Client: A tyrosine stands out on a strand of my target, a PF07588 family protein from Leptospira, among loops rich in small and polar residues. What suits such a site?

Target sequence: MGLVCVEQPPPPKYIFTTSSFGAVHNGNFGGISGADAFCQSHIPSNVPGTGIYKAMIVDGVNRVATTVGPNSTVGQVNWVFKPNQKYQRAEDGAIVMTTNGSGMFDFAGGARLENPFTQVKESGQWTGLNSDWTTWTSGGVPITCSSWNSSALNLYGLFGSSTSTDSEILKASASTGGNTTSSCSSNRTFYGPYNLGLVCVEQ

Starting minibinder, 85 residues: RNFRSLFFDIDKKGNREVIIILSDDSVIEVLARVNGELNIRYRTEDEEKDFTTSAKELGIDVKEDSAEEIAEKVIDWVEEQLAKQ

The predicted pose of the binder on its target:
Amino acid sequence: MGLVCVEQPPPPKYIFTTSSFGAVHNGNFGGISGADAFCQSHIPSNVPGTGIYKAMIVDGVNRVATTVGPNSTVGQVNWVFKPNQKYQRAEDGAIVMTTNGSGMFDFAGGARLENPFTQVKESGQWTGLNSDWTTWTSGGVPITCSSWNSSALNLYGLFGSSTSTDSEILKASASTGGNTTSSCSSNRTFYGPYNLGLVCVEQ
Amino acid sequence: RNFRSLFFDIDKKGNREVIIILSDDSVIEVLARVNGELNIRYRTEDEEKDFTTSAKELGIDVKEDSAEEIAEKVIDWVEEQLAKQ
């Protein structure tokens, strides 16, 4: 005789965007830990308030998704997506993605998320990420509002679009009418426009 | 010219973003589109001015000019616009 016990899969973990419900912020979160605190203080009421949430944001030191590309954990530090994990968005439960074995998503070959992080137009997020999940640098300098500790006019942070299903969720494209970076003094881009908050990921 | 640092990117269609931090910490943001349109924002702590012009007007080749060449031409042009105020 064979009784086969099939465990129910764990439920999808939640993602929410803070800008989709008006919680925007400039580039000075008080570092990665301050960004996580911003996520934790803005958990939407339609999901359990006891969840732990961390920001999908990198600074090249305290949080790094990868140093080489979306299919490798080389250089990964304190990353917020679990490997091989299904994620749903808090706003309506739609499945966003199942992450790969490295806790990322490979957009190569035209692959797309199942659903965007939100349907709310103009929602955006600070990320500091390049399209390949590496920390984006220009001239060797991470574009991260000084590790998310500055609101200076003359410092910049990289942002993504919340309504995209391609790599623009990490790094917005000039071809969509917006900048790929935003001044750290601002919570809204000039072109696009995008209202800038965070993507928050259930731990 | 008198810029302290330069940040730039180019997307898969060839559009360019160039961010110019001037030596006095004012900022010029340039979005140079492959269709020839330039969107330019000048910012200081006290003011913000937006300009729309064309690569043709500034003698910019969006595809071939370096970010440094774009920055130099844009700085000169912006200074001319500010002097008209």
């Amino acid at each position: 005789m064979g009784l086969v016990c099939v465990e129910q899969p764990p439920p999808p973990k939640y993602i929410f965007t803070t800008s989709s419900f008006g919680a925007v912020h400039n580039g000075n979160f008080g570092g990665i830990s301050g960004a996580d605190a911003f996520c934790q203080s803005h958990i939407p009421s339609n999901v359990p308030g006891t969840g732990i949430y961390k920001a999908m944001i990198v600074d090249g030191v305290n949080r790094v998704a990868t140093t080489v590309g979306p299919n490798s954990t080389v250089g990964q530090v304190n990353w917020v997506f679990k490997p091989n994990q299904k994620y749903q968005r808090a706003e309506d439960g739609a499945i966003v993605m199942t992450t790969n074995g490295s806790g990322m998503f490979d957009f190569a070959g035209g692959a797309r998320l199942e659903n965007p992080f939100t349907q709310v137009k103009e929602s955006g997020q600070w990320t500091g990420l390049n399209s390949d999940w590496t920390t984006w640098t220009s001239g060797g300098v991470p574009i991260t509002c000084s590790s998310w500790n500055s609101s200076a006019l003359n410092l910049y942070g990289l942002f993504g679009s919340s309504t995209s299903t391609d790599s623009e969720i990490l790094k917005a494209s000039a071809s969509t009418g917006g900048n790929t970076t935003s001044s750290c003094s601002s919570n809204r881009t000039f072109y696009g426009p995008y209202n800038l908050g965070l993507v928050c990921v259930e731990q | 010219r008198n810029f302290r640092s330069l940040f730039f990117d180019i997307d898969k269609k060839g559009n360019r973003e160039v961010i110019i931090i001037l030596s006095d910490d004012s900022v010029i943001e340039v979005l140079a589109r492959v269709n020839g349109e330039l969107n330019i924002r000048y910012r200081t702590e006290d003011e913000e001015k937006d300009f729309t012009t064309s690569a043709k007007e500034l003698g910019i080749d969006v595809k071939e000019d370096s970010a440094e060449e774009i920055a130099e031409k844009v700085i000169d042009w912006v200074e001319e616009q500010l002097a008209k105020q």

Consultant: That is Tyr156, and the binder's Ile19, Val27 and Glu29 lie against it. Every structure and binding effect here is computed, not measured.

Client: What does Phe7Asp do on the binder's first strand?

Consultant: Predicted affinity is higher, making this the best design so far. Phe7 rests on the target's Ser138 and Ile143, whereas aspartate only grazes Trp136 and Ser138. Binder Leu6 now reaches target Tyr156, and Phe8 reaches Trp136 and Thr181, though Asp9 and Ile21 lose contacts. Removing the ring may let its hydrophobic neighbors settle in.

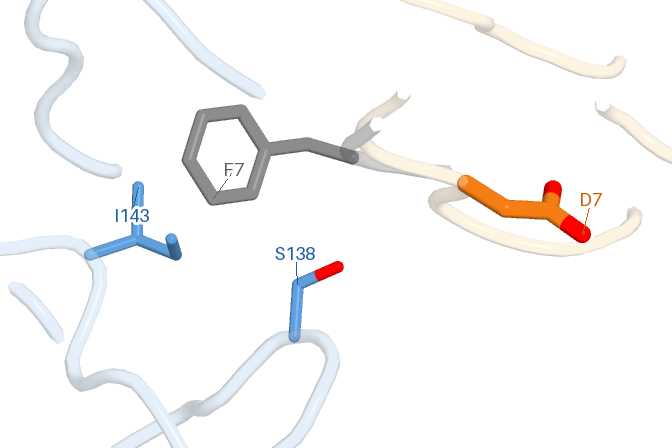
Phe7Asp near Ser138 and Ile143, with the old side chain gray, the new one orange and target residues blue. Throughout, dashed lines are the polar contacts of just the one model drawn; the discussion ignores those that don't recur across predictions.

Client: And adding Glu17Gln, Arg33Asn, Arg41Thr and Arg43Lys?

Consultant: That mutant scores far below the best design so far, with no reliable placement. On the target, Glu17 normally hydrogen-bonds to Asn179, Thr180 and the Thr181 backbone, Arg41 meets Phe190, and Arg43 bonds to serines 183, 185 and 186. Arg33 hardly makes contact. No single change can be blamed.

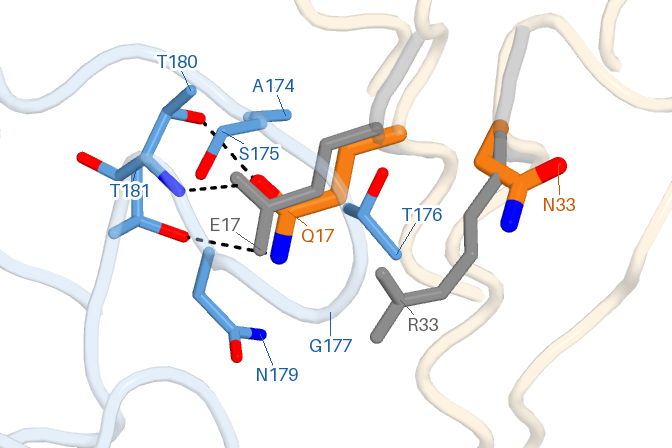
Glu17Gln and Arg33Asn near target Gly177, Asn179, Thr180 and Thr181.

Client: What about Lys13Glu, in a binder loop?

Consultant: Predicted affinity is about the same, so Lys13 stays. It forms a salt bridge with target Glu168 and touches Ser175, while glutamate merely brushes Ser175. The bridge seems to contribute little, as is common near water.

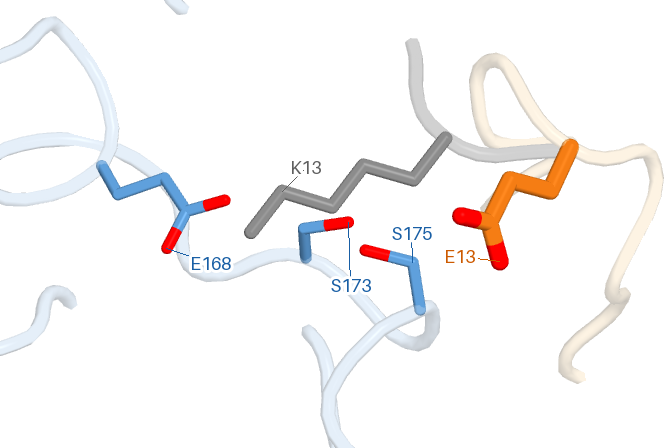
Lys13Glu with target Glu168, Ser173 and Ser175.

Client: How does Glu17Leu fare, on the second strand?

Consultant: It scores below the best design so far, and its position on the target is uncertain. Leucine's side chain cannot accept hydrogen bonds, so it probably leaves the target's Asn179 and Thr180 without their partner.

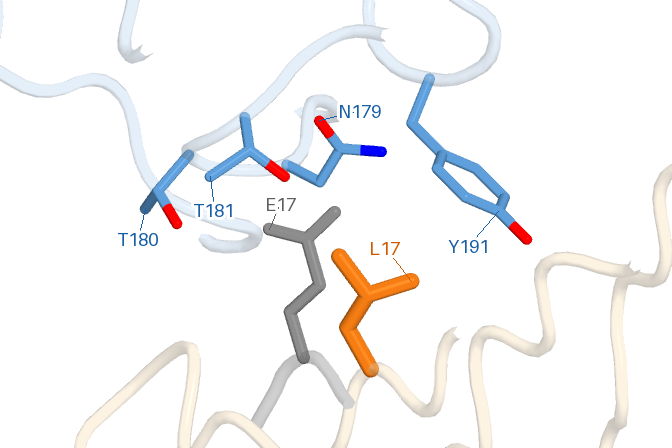
Glu17Leu facing target Asn179, Thr180 and Thr181.

Client: Suppose we combine Asp25Leu, Glu29Phe, Leu31Phe and Glu45Phe?

Consultant: Predicted affinity is far lower, and no dependable complex emerges. Asp25 and Glu29 ordinarily hydrogen-bond to the target's Asn154 and Tyr156, Leu31 fits against Ala174 and Tyr191, and Glu45 skims Leu153. Lost bonds or crowding by the rings could each be responsible.

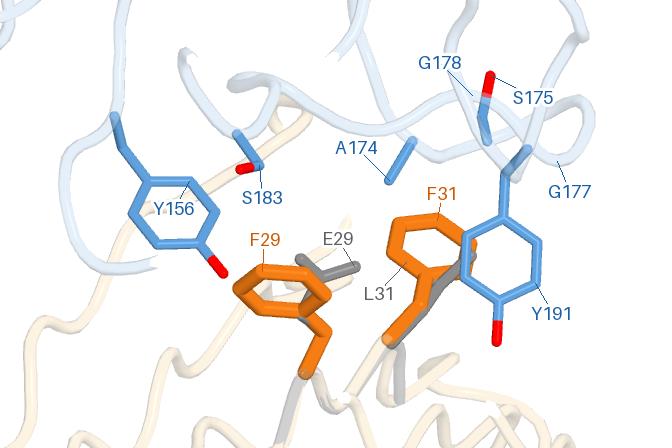
Glu29Phe and Leu31Phe, overlaid on the earlier design's pose, near target Tyr156, Ala174 and Tyr191.

Client: What about Val27Thr with Arg41Leu, on the third and fourth strands?

Consultant: This pair scores far above the best design so far and replaces it. Val27 touches target Asn154 at this stage. Threonine, similar in shape, keeps that contact, lies against Tyr156 and hydrogen-bonds to it. Leu41 meets target Phe190 as arginine does, but offers the ring an uncharged, oily surface. Binder Glu29 also gains a bond to target Asn179, while Arg43 loses one to Ser183. Both changes make chemical sense, but their shares cannot be separated.

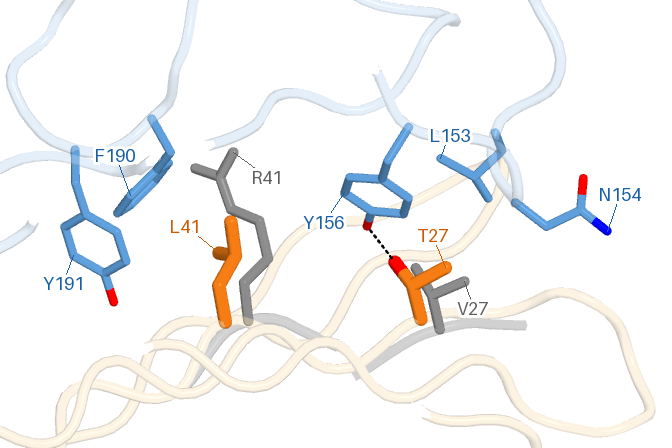
Val27Thr and Arg41Leu with target Asn154, Tyr156 and Phe190.

Client: What does Lys13Glu do in this new background?

Consultant: Predicted affinity hardly moves, and the change is left out. Lysine's contact with target Ser175 fades to a light touch, and binder Leu6 loses some packing, at no evident cost.

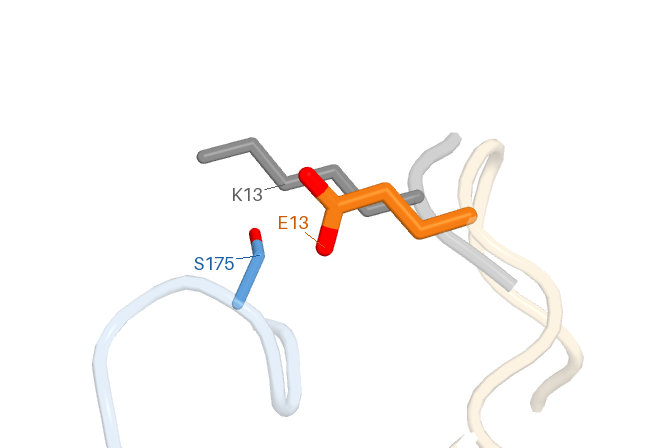
Lys13Glu beside target Ser175.

Client: And Lys13Ser?

Consultant: It scores level with the best design so far, which stands. Serine still touches target Ser175, while binder Asp11 and Arg33 switch hydrogen-bond partners. Neither length nor charge appears important at position 13.

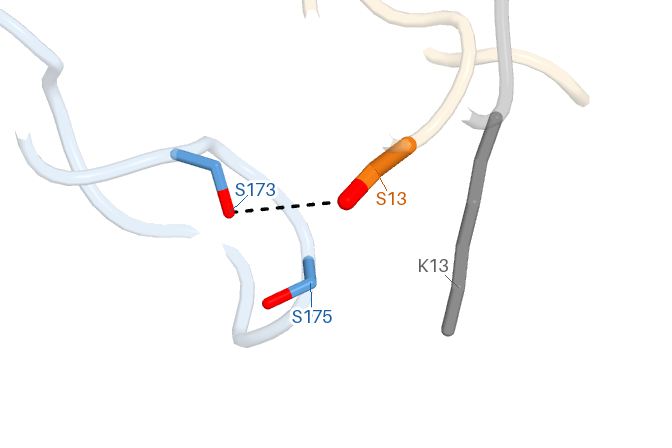
Lys13Ser near target Ser173 and Ser175.

Client: How about Asp50Ser, on the fifth strand?

Consultant: Predicted affinity is essentially unchanged, so Asp50 remains. Both side chains lie against target Phe190, suggesting that this contact needs no negative charge.

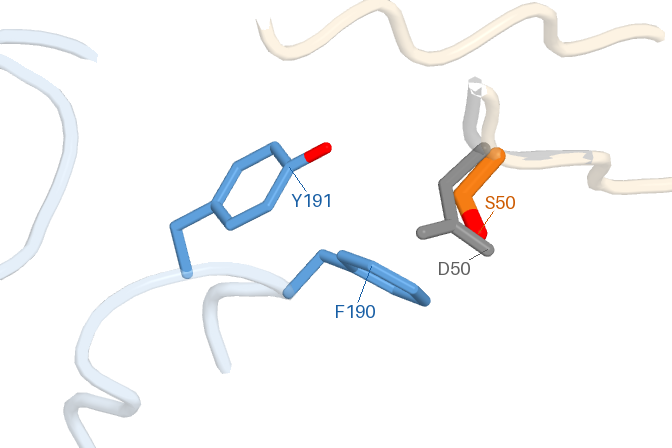
Asp50Ser near target Phe190 and Tyr191.

Client: And Asp50Asn?

Consultant: That mutant also scores about even and is not kept. Asparagine preserves the contact with target Phe190, and binder Ile40 gains a backbone hydrogen bond to Tyr191 without apparent benefit.

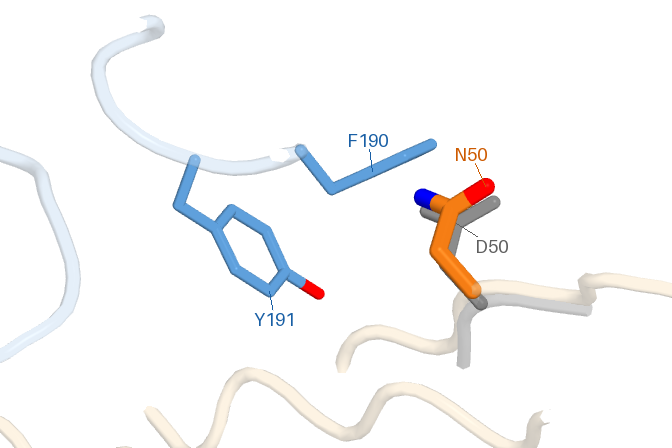
Asp50Asn near target Phe190 and Tyr191.

Client: What happens with Leu6Ala, Asp11Tyr, Arg43Lys and Glu48Ile?

Consultant: Predicted affinity is much lower, with no trustworthy binding arrangement. In the best design so far, Leu6 covers the target's Ser138, Ile143 and Tyr156, Asp11 bonds to Ser173 and the Ser175 backbone, Arg43 rests on Leu153, and Glu48 grazes Phe190. Shrinking Leu6 or enlarging Asp11 could hurt. Arg43Lys now appears in both this and another poorly scoring combination, but never alone.

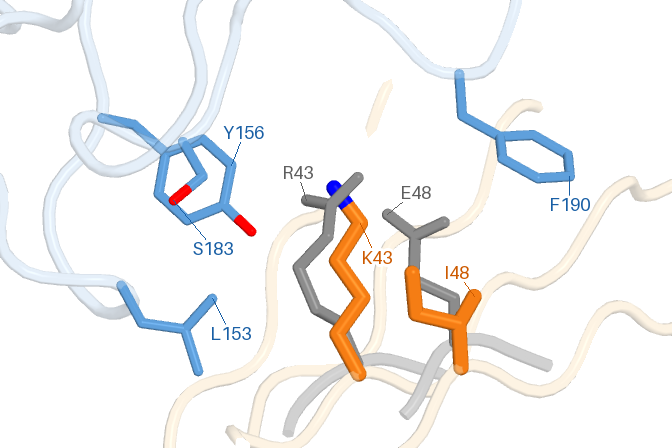
Arg43Lys and Glu48Ile, overlaid on the earlier design's pose, near target Leu153 and Phe190.

Client: What of Lys12Pro, Lys13Glu, Val34Pro and Val62Thr, all in binder loops?

Consultant: Together they score above the best design so far, and all carry forward. Position 13 shifts from target Ser175 to Ala174, and binder Asn15 moves onto Gly177 and Gly178. Positions 12, 34 and 62 have no lasting target contact before or after. Prolines may stiffen the loops, but the contacts don't establish a cause, and Lys13Glu alone makes little difference.

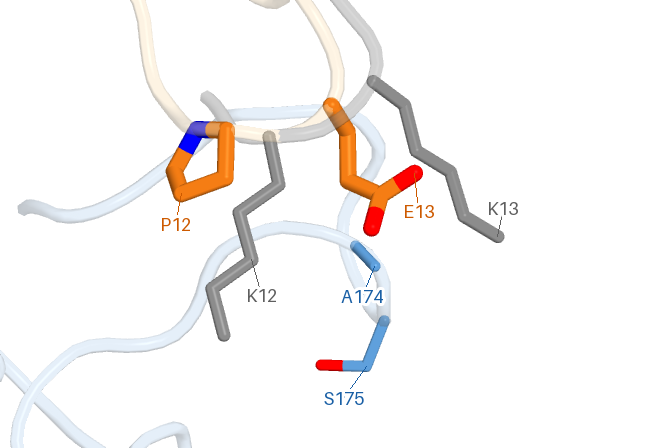
Lys13Glu and Lys12Pro near target Ala174 and Ser175.

Client: And Ile19Val, on the second strand?

Consultant: Predicted affinity is lower, so isoleucine stays. Valine still touches target Tyr156 but is a carbon smaller and may fit less snugly. Binder Asn15 also leaves the target's two glycines, and Leu31 loses Asn179.

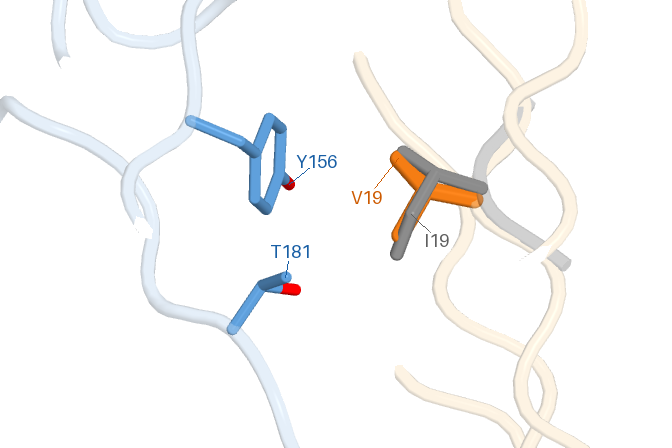
Ile19Val with target Tyr156 and Thr181.

Client: What does Glu17Arg do?

Consultant: It scores far below the best design so far, with no convincing fit. Glutamate hydrogen-bonds to the target's Asn179, Thr180 and Thr181, while arginine is longer, positive and a donor rather than an acceptor. Together with the leucine result, this suggests the site needs an acceptor.

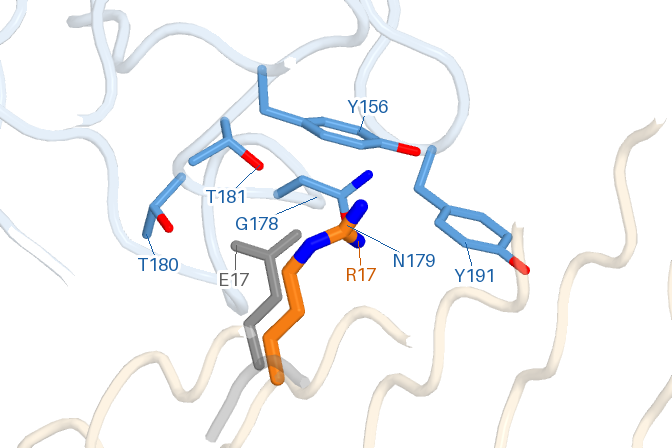
Glu17Arg facing target Asn179, Thr180 and Thr181.

Client: And Arg43His, on the fourth strand?

Consultant: Predicted affinity is far lower, so arginine stays. Histidine still lies against target Leu153, and binder Asn15 and Leu31 shift much as they do with Ile19Val. Arginine's reach or charge may matter, but the contacts don't explain so large a drop.

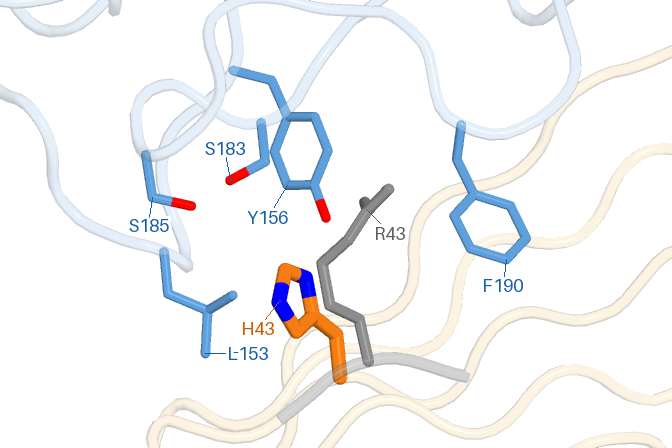
Arg43His near target Leu153, Ser183 and Ser185.

Client: Which design is best overall?

Consultant: The one carrying Phe7Asp, Lys12Pro, Lys13Glu, Val27Thr, Val34Pro, Arg41Leu and Val62Thr. Its predicted affinity is far higher than the starting design's, and its interface is modelled with confidence.

Its sequence: RNFRSLDFDIDPEGNREVIIILSDDSTIEVLARPNGELNILYRTEDEEKDFTTSAKELGIDTKEDSAEEIAEKVIDWVEEQLAKQ

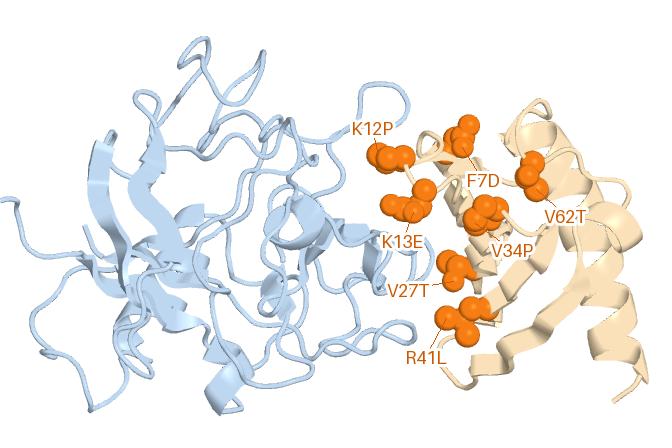
The whole final complex, with the target pale blue, the binder pale orange and side chains that differ from the start as orange spheres.

Client: So what does this target want from a binder?

Consultant: The predictions favor strands that match polar groups as well as covering rings. Keep Glu17 as an acceptor for target residues 179 to 181, Ile19 against Tyr156, and Arg43 over Leu153. These have support from single changes, as does aspartate over phenylalanine at binder position 7.

Thr27, bonding to target Tyr156, and Leu41, against Phe190, are favored as a pair. The model also supports hydrophobic Leu6 and Phe8 near target Ile143, Leu31 against Tyr191, and acidic Asp11, Asp25 and Glu29 bonding to Ser173, Asn154 and Tyr156 respectively, though none is changed alone.

Binder positions 13 and 50 tolerate the polar alternatives tried. Avoid leucine or arginine at 17, valine at 19, histidine at 43, and swapping several polar contacts for bulky hydrophobic side chains at once.